# Redesigning a nanobody against S-adenosylmethionine decarboxylase proenzyme, one mutant at a time

The target is a bacterial S-adenosylmethionine decarboxylase proenzyme, possibly a single domain of it. This enzyme family helps supply the building blocks of polyamines. The binder is a nanobody, numbered here sequentially along the chain shown, not by an antibody scheme.

Target: MGKALGRHILLELSGCPYALLNDVEYVRKSLLEAAERAQVTIISDSFNMFNPHGVSGMVIIAESHISIHTWPEYGYAAIDVFTCGDSALPERAVEYLVEAFQPEEYTTYVVKRGILREEIPQAACEIDTRRVSCAG

Starting nanobody: QVQLQESGGGLVQAGGSLRLSCAASGSISNIASMGWYRQAPGKQRELLASILSSGRTYYADSVKDRFTISRDNAKNTVYLQINSLKPEDTAVYYCNSFVKVEELGFEHYWGQGTQVTVSS

Predicted structure:
Amino acid sequence: MGKALGRHILLELSGCPYALLNDVEYVRKSLLEAAERAQVTIISDSFNMFNPHGVSGMVIIAESHISIHTWPEYGYAAIDVFTCGDSALPERAVEYLVEAFQPEEYTTYVVKRGILREEIPQAACEIDTRRVSCAG
Amino acid sequence: QVQLQESGGGLVQAGGSLRLSCAASGSISNIASMGWYRQAPGKQRELLASILSSGRTYYADSVKDRFTISRDNAKNTVYLQINSLKPEDTAVYYCNSFVKVEELGFEHYWGQGTQVTVSS
């Protein structure tokens, strides 16, 4: 029986403060910290600031990658955390990134990748949505 | 639930300084970050500064040479020192906390705001 080679967590952040998503150094440092929290091995990183706004970037890890693209004008960021191996803790990266970008709402999709052909996949995606709201 | 009490606003002459305070109470052990926003009339609320539970800080470019966020953990209080104030800084200043409320849930809590008015 085959098993999945990796886990790919897609993270949708909505209602983030514009300023956090439009600061390339803040975004870079946040992804690097997330990688450390996930207990993965950082190899390199690359981040680009767009005109007039937005950041795209990637941290290459031995276990695959963590990447981001931000739309500060919509308060939105698309993030993916892709890891292989049993020692990686990608959920810790996701939690840190939510803390760092302070969204009003976020959704995760967990996708199993590299399901080898000896099996026909039945379900490879889980959906988990968390709503953040103002109290009071 | 977290309650936030701001203080320290008021009327100040251009070039002056104020220190804003935000005391947090309630379920404070799960605060992930605290921050300061402002909203001028007819404008959207904007983040000025934030401090994560780790001590990591963020400053908006418009204020980072003039404003300093700090935290007193013993008092569960966050401060915003605002220096070299300009008439453009006139706004209501809001404290915010971002709080882990369950295993995978987070919430924003807001204070009522404190008025800062900078006269020329």

The structures are computed, and each mutant's effect was inferred from how a structure prediction model judged its interface; nothing was measured.

In the starting model, the nanobody sat across two helical stretches of the target and a nearby loop and strand. From CDR2, Arg56 and Tyr58 reached the first helix and its surroundings, around the target's Ala19, Leu20, Asp23 and Tyr26. From CDR3, Phe98 and Phe106 covered the target's Val98 and Glu99, while Lys100 formed a salt bridge with its Glu95. Ala32 and Ser33 in CDR1 met the target's Glu99 and Gln102. Each mutant below is compared with the reference, meaning the best design up to that point.

Mutant 1. This is the nanobody carrying methionine in place of Arg56, which was predicted to outperform the reference in binding the target. In CDR2, Arg56 had hydrogen-bonded to the target's Ser30, Tyr96 and the backbone of Tyr26. Met56 gave up those bonds but still lay against Tyr26 and Lys29. Removing a positive charge from beside the target's Lys29 may have helped. The swap was kept, making this mutant the new reference.

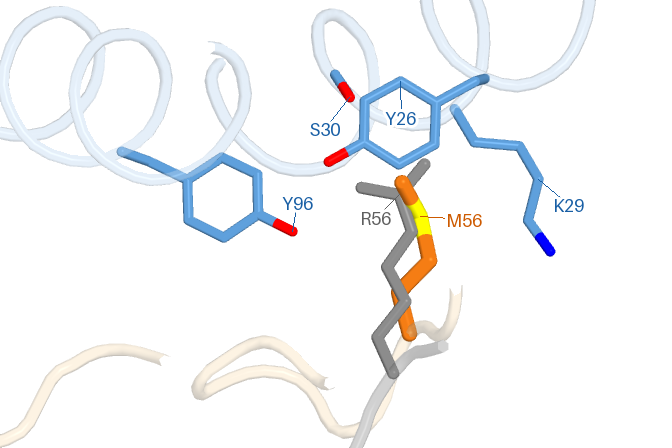
Methionine in place of Arg56, with the old side chain gray, the new one orange, and the target's Tyr26, Lys29, Ser30 and Tyr96 blue. Only one of the repeated predictions is pictured each time, with dashes for its possible hydrogen bonds; the discussion ignores those that don't recur across predictions.

Mutant 2. With tyrosine in place of Ser33, one would expect the nanobody to bind the target just as tightly as the reference. In CDR1, Ser33 had touched the target's Glu99. Tyr33 kept that contact and added both packing and a hydrogen bond at Gln102. Elsewhere, the binder's Glu107 lost a hydrogen bond to the target's Ser133, which may have offset the gain. The reference stayed as it was.

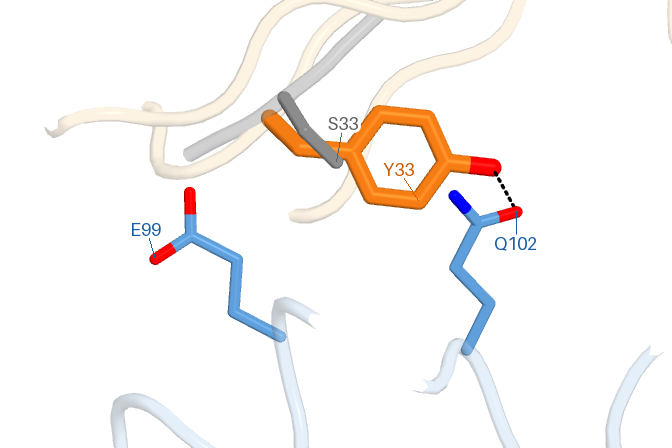
Tyrosine in place of Ser33, near the target's Glu99 and Gln102.

Mutant 3. For the mutant with valine in place of Phe98, predicted affinity fell far below that of the reference. In CDR3, Phe98 had spread over the target's Val98, Glu99, Gln102 and Val132; Val98 of the binder touched only Gln102. The whole pose moved too, and Leu47 lost its contact with the target's Pro17. The likely reason is size: valine is too small to cover the surface that the phenylalanine ring had filled. The swap was dropped.

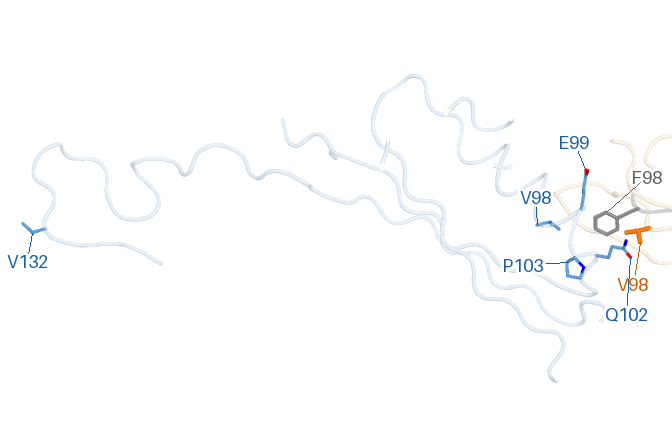
Valine in place of Phe98, near the target's Val98, Glu99, Gln102, Pro103 and Val132.

Mutant 4. Tryptophan in place of Tyr58 behaved as an improved binder in the predictions. This CDR2 residue had rested on the target's Ala19, Leu20 and Tyr26. Trp58 held all three contacts and added a hydrogen bond to Asp23. A larger aromatic side chain that also bonds to an acidic neighbor plausibly suits this spot. The swap was carried forward, so the reference now held Met56 and Trp58.

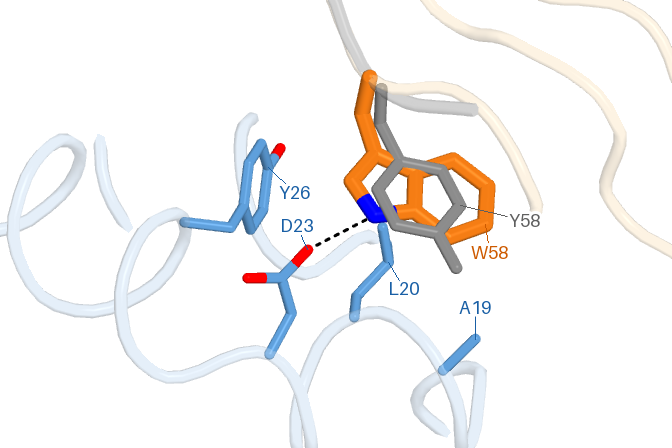
Tryptophan in place of Tyr58, near the target's Ala19, Leu20, Asp23 and Tyr26.

Mutant 5. This is the nanobody with three swaps, arginine in place of Ala32, glycine in place of Ser53 and leucine in place of Phe98, which was predicted to underperform the reference in binding the target. Arg32 still touched the target's Glu99. Gly53 lost the hydrogen bonds Ser53 had made to Arg37 and Glu99, and Leu98 exchanged contact with the target's Val98 and Glu99 for contact with Gln102. The loss of the aromatic ring at 98 is a reasonable suspect, but the three swaps came together and the blame cannot be divided. None was kept.

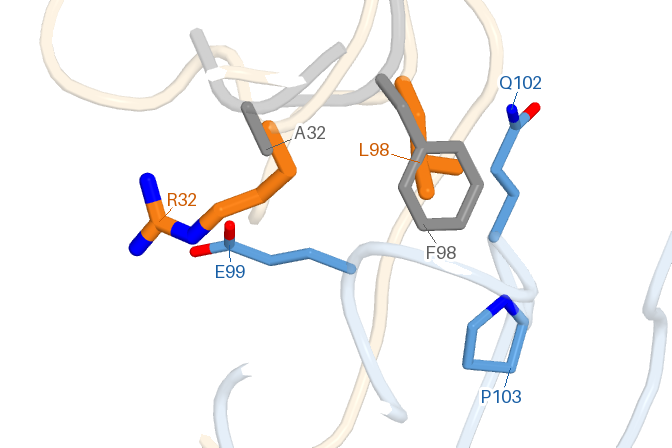
Leucine in place of Phe98 and arginine in place of Ala32, with the old binder laid onto the new pose, near the target's Glu99, Gln102 and Pro103.

Mutant 6. With glycine in place of Leu104, one would expect the nanobody to bind the target about as tightly as the reference. In CDR3, Leu104 had leaned on the target's Val94 and Glu95, and its backbone had bonded to Glu95 and Tyr106. Gly104 kept only the backbone bond to Tyr106. That surviving bond needs no side chain, which may be why so little changed. The reference stood.

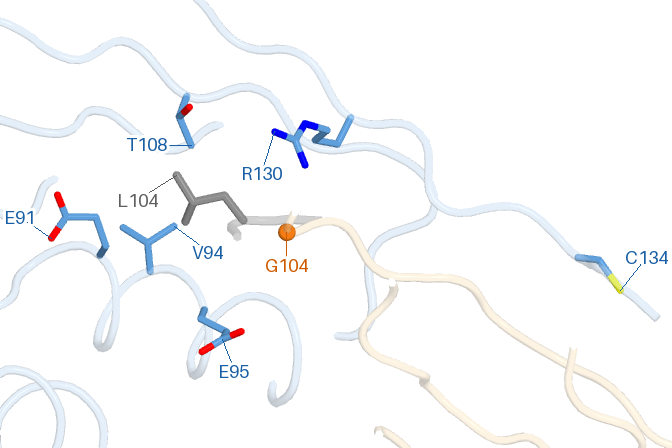
Glycine in place of Leu104, near the target's Glu91, Val94, Glu95, Thr108, Arg130 and Cys134.

Mutant 7. For the mutant with phenylalanine in place of Leu104, predicted affinity stayed level with the reference. The bigger side chain kept the contacts with the target's Val94 and Glu95 and reached Glu91 as well, while the backbone bond to Tyr106 remained. Taken with the glycine mutant, this suggests that side-chain size matters little here. The swap was not adopted.

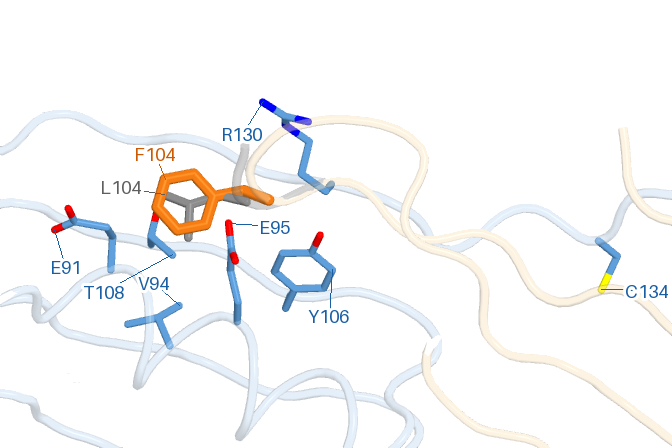
Phenylalanine in place of Leu104, near the target's Glu91, Val94, Glu95, Tyr106, Thr108, Arg130 and Cys134.

Mutant 8. Isoleucine in place of Ser53 behaved, in the predictions, as a binder equivalent to the reference. In CDR2, Ser53 had hydrogen-bonded to the target's Arg37 and Glu99; the nonpolar Ile53 made neither bond and only grazed Glu99. Elsewhere, Ser50 and His108 gained hydrogen bonds to Gln102, which may have compensated. The reference was unchanged.

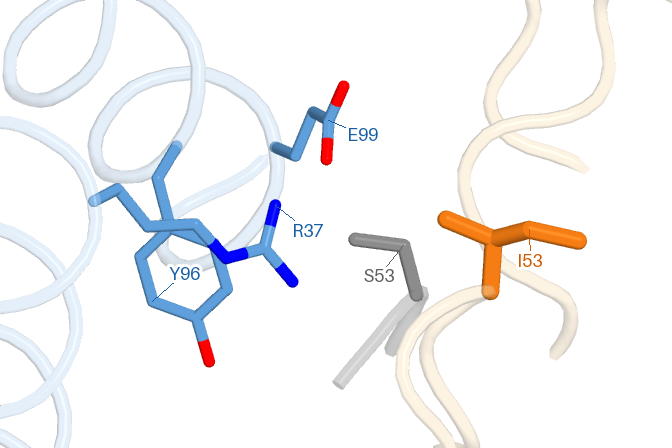
Isoleucine in place of Ser53, near the target's Arg37, Tyr96 and Glu99.

Mutant 9. This is the nanobody carrying threonine in place of Gly105, which was predicted to match the reference in binding the target. Gly105, in CDR3, had made only slight contact with the target's Tyr106. Thr105 formed a hydrogen bond to Arg130, yet the prediction did not improve, and the contacts do not explain why. Glycine stayed.

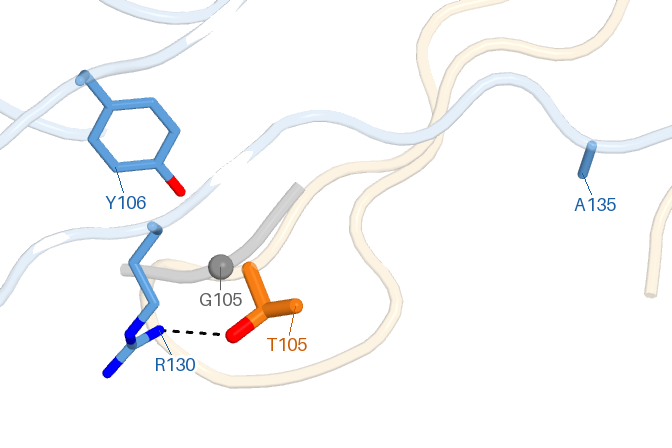
Threonine in place of Gly105, near the target's Tyr106, Arg130 and Ala135.

Mutant 10. With lysine in place of Phe106, one would expect the nanobody to bind the target more weakly than the reference. In CDR3, Phe106 had lain against the target's Glu95, Val98 and Tyr106. Lys106 still touched Val98 and Tyr106 but lost Glu95, and no salt bridge to that acid appeared. A flexible, charged chain is probably a poor substitute for an aromatic ring beside a valine and a tyrosine. The swap was rejected.

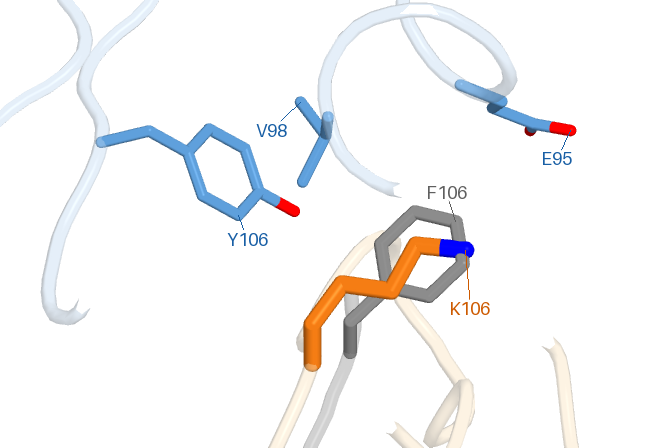
Lysine in place of Phe106, near the target's Glu95, Val98 and Tyr106.

Mutant 11. For the mutant with asparagine in place of Ala32, predicted affinity stayed level with the reference. Ala32, in CDR1, had rested on the target's Glu99, and Asn32 did the same. Its polar group found no hydrogen bond there, which fits the flat result. Alanine remained in the reference.

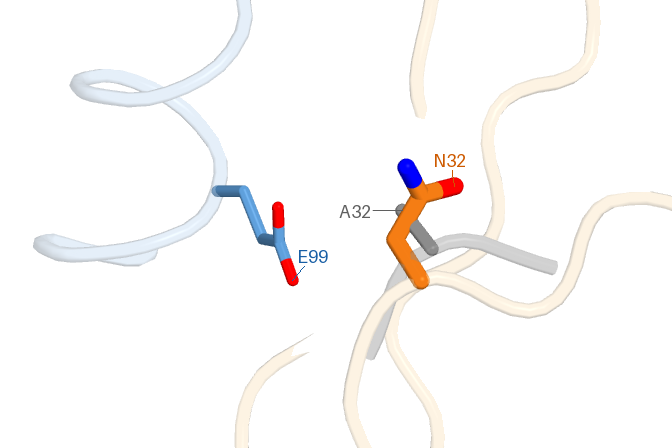
Asparagine in place of Ala32, near the target's Glu99.

Mutant 12. Arginine in place of Ala32, now on its own, behaved as a binder equivalent to the reference in the predictions. Arg32 gained a salt bridge with the target's Glu99, as opposite charges would allow. However, the pose shifted, and contacts made by Ser33, Tyr37 and Leu52 were lost while others formed, so the new bridge may have been offset. The swap was not kept.

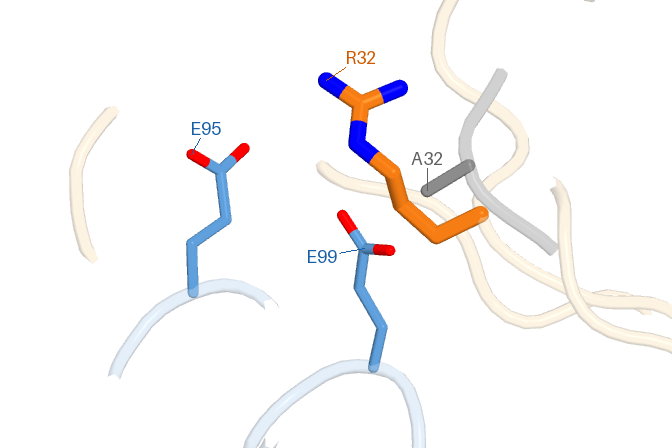
Arginine in place of Ala32, near the target's Glu95 and Glu99.

Mutant 13. This is the nanobody carrying threonine in place of Ser54, which was predicted to match the reference in binding the target. In CDR2, Ser54 had touched the target's Glu33 and Tyr96 and hydrogen-bonded to Tyr96. Thr54 kept only the packing on Tyr96. The pose shifted, and new hydrogen bonds from Ser50 and His108 to Gln102 may have made up the difference. Serine stayed.

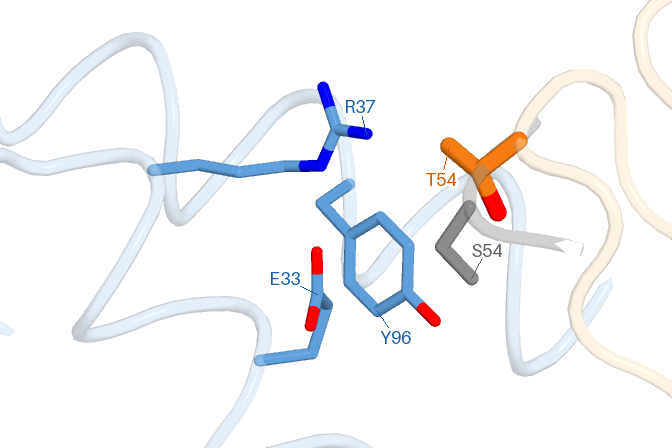
Threonine in place of Ser54, near the target's Glu33, Arg37 and Tyr96.

Mutant 14. With leucine in place of Ala32, one would expect the nanobody to bind the target just as tightly as the reference. Leu32 rested on the target's Glu99, as alanine had. His108 gained contact with Gln102, while Leu104 lost contacts with Val94 and Glu95. Extra nonpolar bulk probably gains little beside an acidic residue. The reference held.

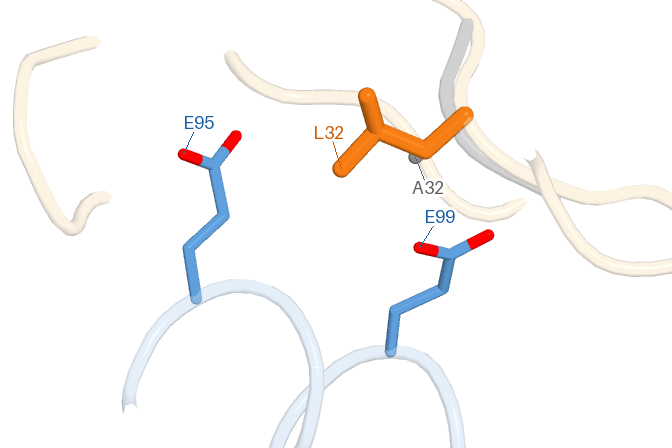
Leucine in place of Ala32, near the target's Glu95 and Glu99.

Mutant 15. For the mutant with lysine in place of Trp58, predicted affinity stayed level with the reference. Trp58 had covered the target's Ala19, Leu20 and Tyr26 and hydrogen-bonded to Asp23. Lys58 lost Ala19 but kept Leu20 and Tyr26, and made a salt bridge with Asp23. That attraction between opposite charges may have paid for the lost aromatic surface. Tryptophan was retained.

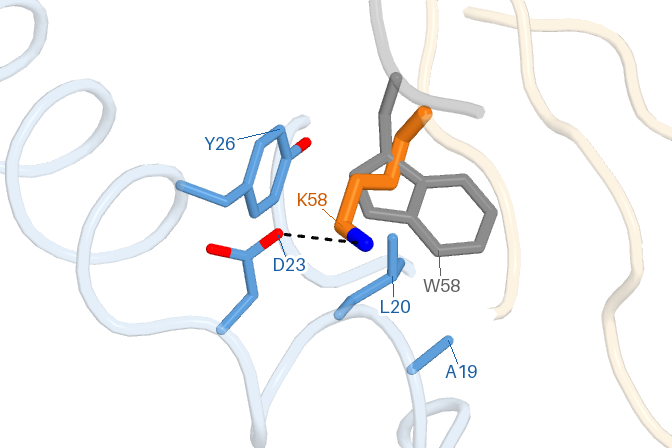
Lysine in place of Trp58, near the target's Ala19, Leu20, Asp23 and Tyr26.

Mutant 16. Tyrosine in place of Phe106 behaved as an improved binder in the predictions. Tyr106 of the binder kept an aromatic ring against the target's Val98 and Tyr106, and added packing and a hydrogen bond at Glu99. The added hydroxyl, which lets the ring bond to an acid, is the likely benefit. The swap joined Met56 and Trp58 in the new reference.

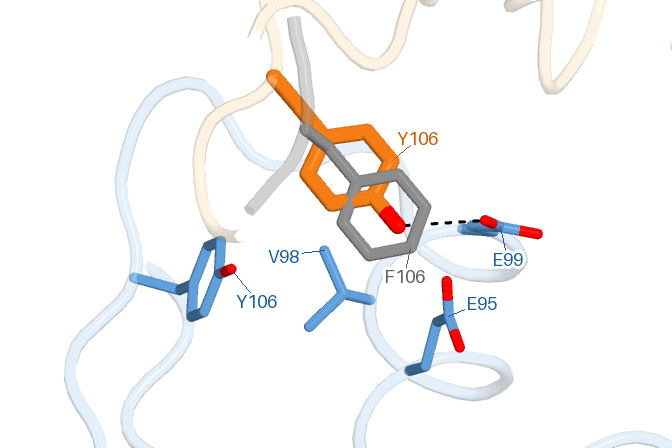
Tyrosine in place of Phe106, near the target's Glu95, Val98, Glu99 and Tyr106.

Mutant 17. This is the nanobody with three swaps, alanine in place of Ser33, lysine in place of Ser54 and threonine in place of Glu107, which was predicted to outperform the reference in binding the target. Ala33 settled against the target's Gln102. Lys54 formed a salt bridge with Glu99 and lay along Tyr96, although it also sat near the like-charged Arg37. Residue 107 had no steady contact before or after. The new salt bridge is the most visible gain, but no mutant isolates it. All three swaps were kept.

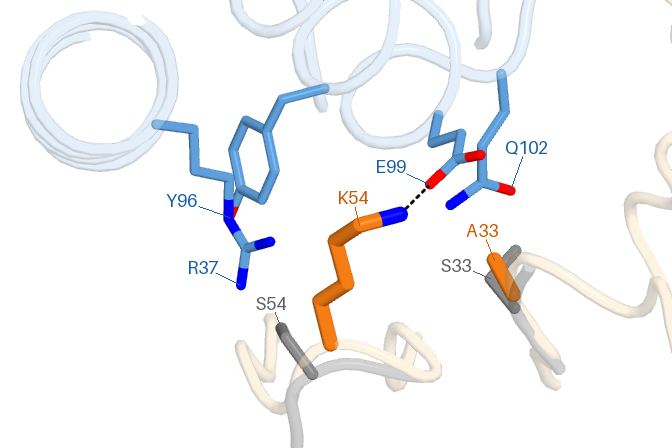
Lysine in place of Ser54 and alanine in place of Ser33, near the target's Arg37, Tyr96, Glu99 and Gln102.

Mutant 17 was the best design overall, predicted to bind far better than the start. It carries Ala33, Lys54, Met56, Trp58, Tyr106 and Thr107, and the model was confident in its interface.

Final nanobody: QVQLQESGGGLVQAGGSLRLSCAASGSISNIAAMGWYRQAPGKQRELLASILSKGMTWYADSVKDRFTISRDNAKNTVYLQINSLKPEDTAVYYCNSFVKVEELGYTHYWGQGTQVTVSS

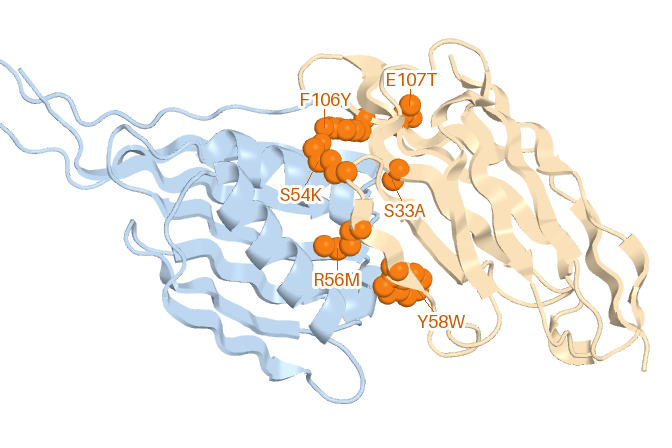
The whole final complex, with the target pale blue, the binder pale orange, and the side chains that differ from the start as orange spheres.

## What this target wants from a binder

The predictions favor broad aromatic contact at three binder positions. Position 98 should keep its phenylalanine over the target's Val98 and Glu99: valine was far worse, and leucine appeared only in a losing trio. Position 106 wants an aromatic ring, preferably tyrosine, which can also bond to Glu99; lysine was worse. Position 58 favors tryptophan over tyrosine, with lysine an equal alternative, and both favored residues engage the target's Asp23.

At position 56, beside the target's Lys29, uncharged methionine was preferred to arginine. Lysine at 54 may help by pairing with Glu99, but it was tested only alongside two other swaps, so that lesson is tentative.

Other positions were forgiving. Position 32 accepted asparagine, arginine or leucine without gain, and 104 accepted glycine or phenylalanine, its backbone bond to Tyr106 surviving throughout. Single swaps at 53 and 105 also changed little. The main things to avoid are shrinking the side chain at 98, giving up the ring at 106, and assuming that one new hydrogen bond or salt bridge will improve the whole interface.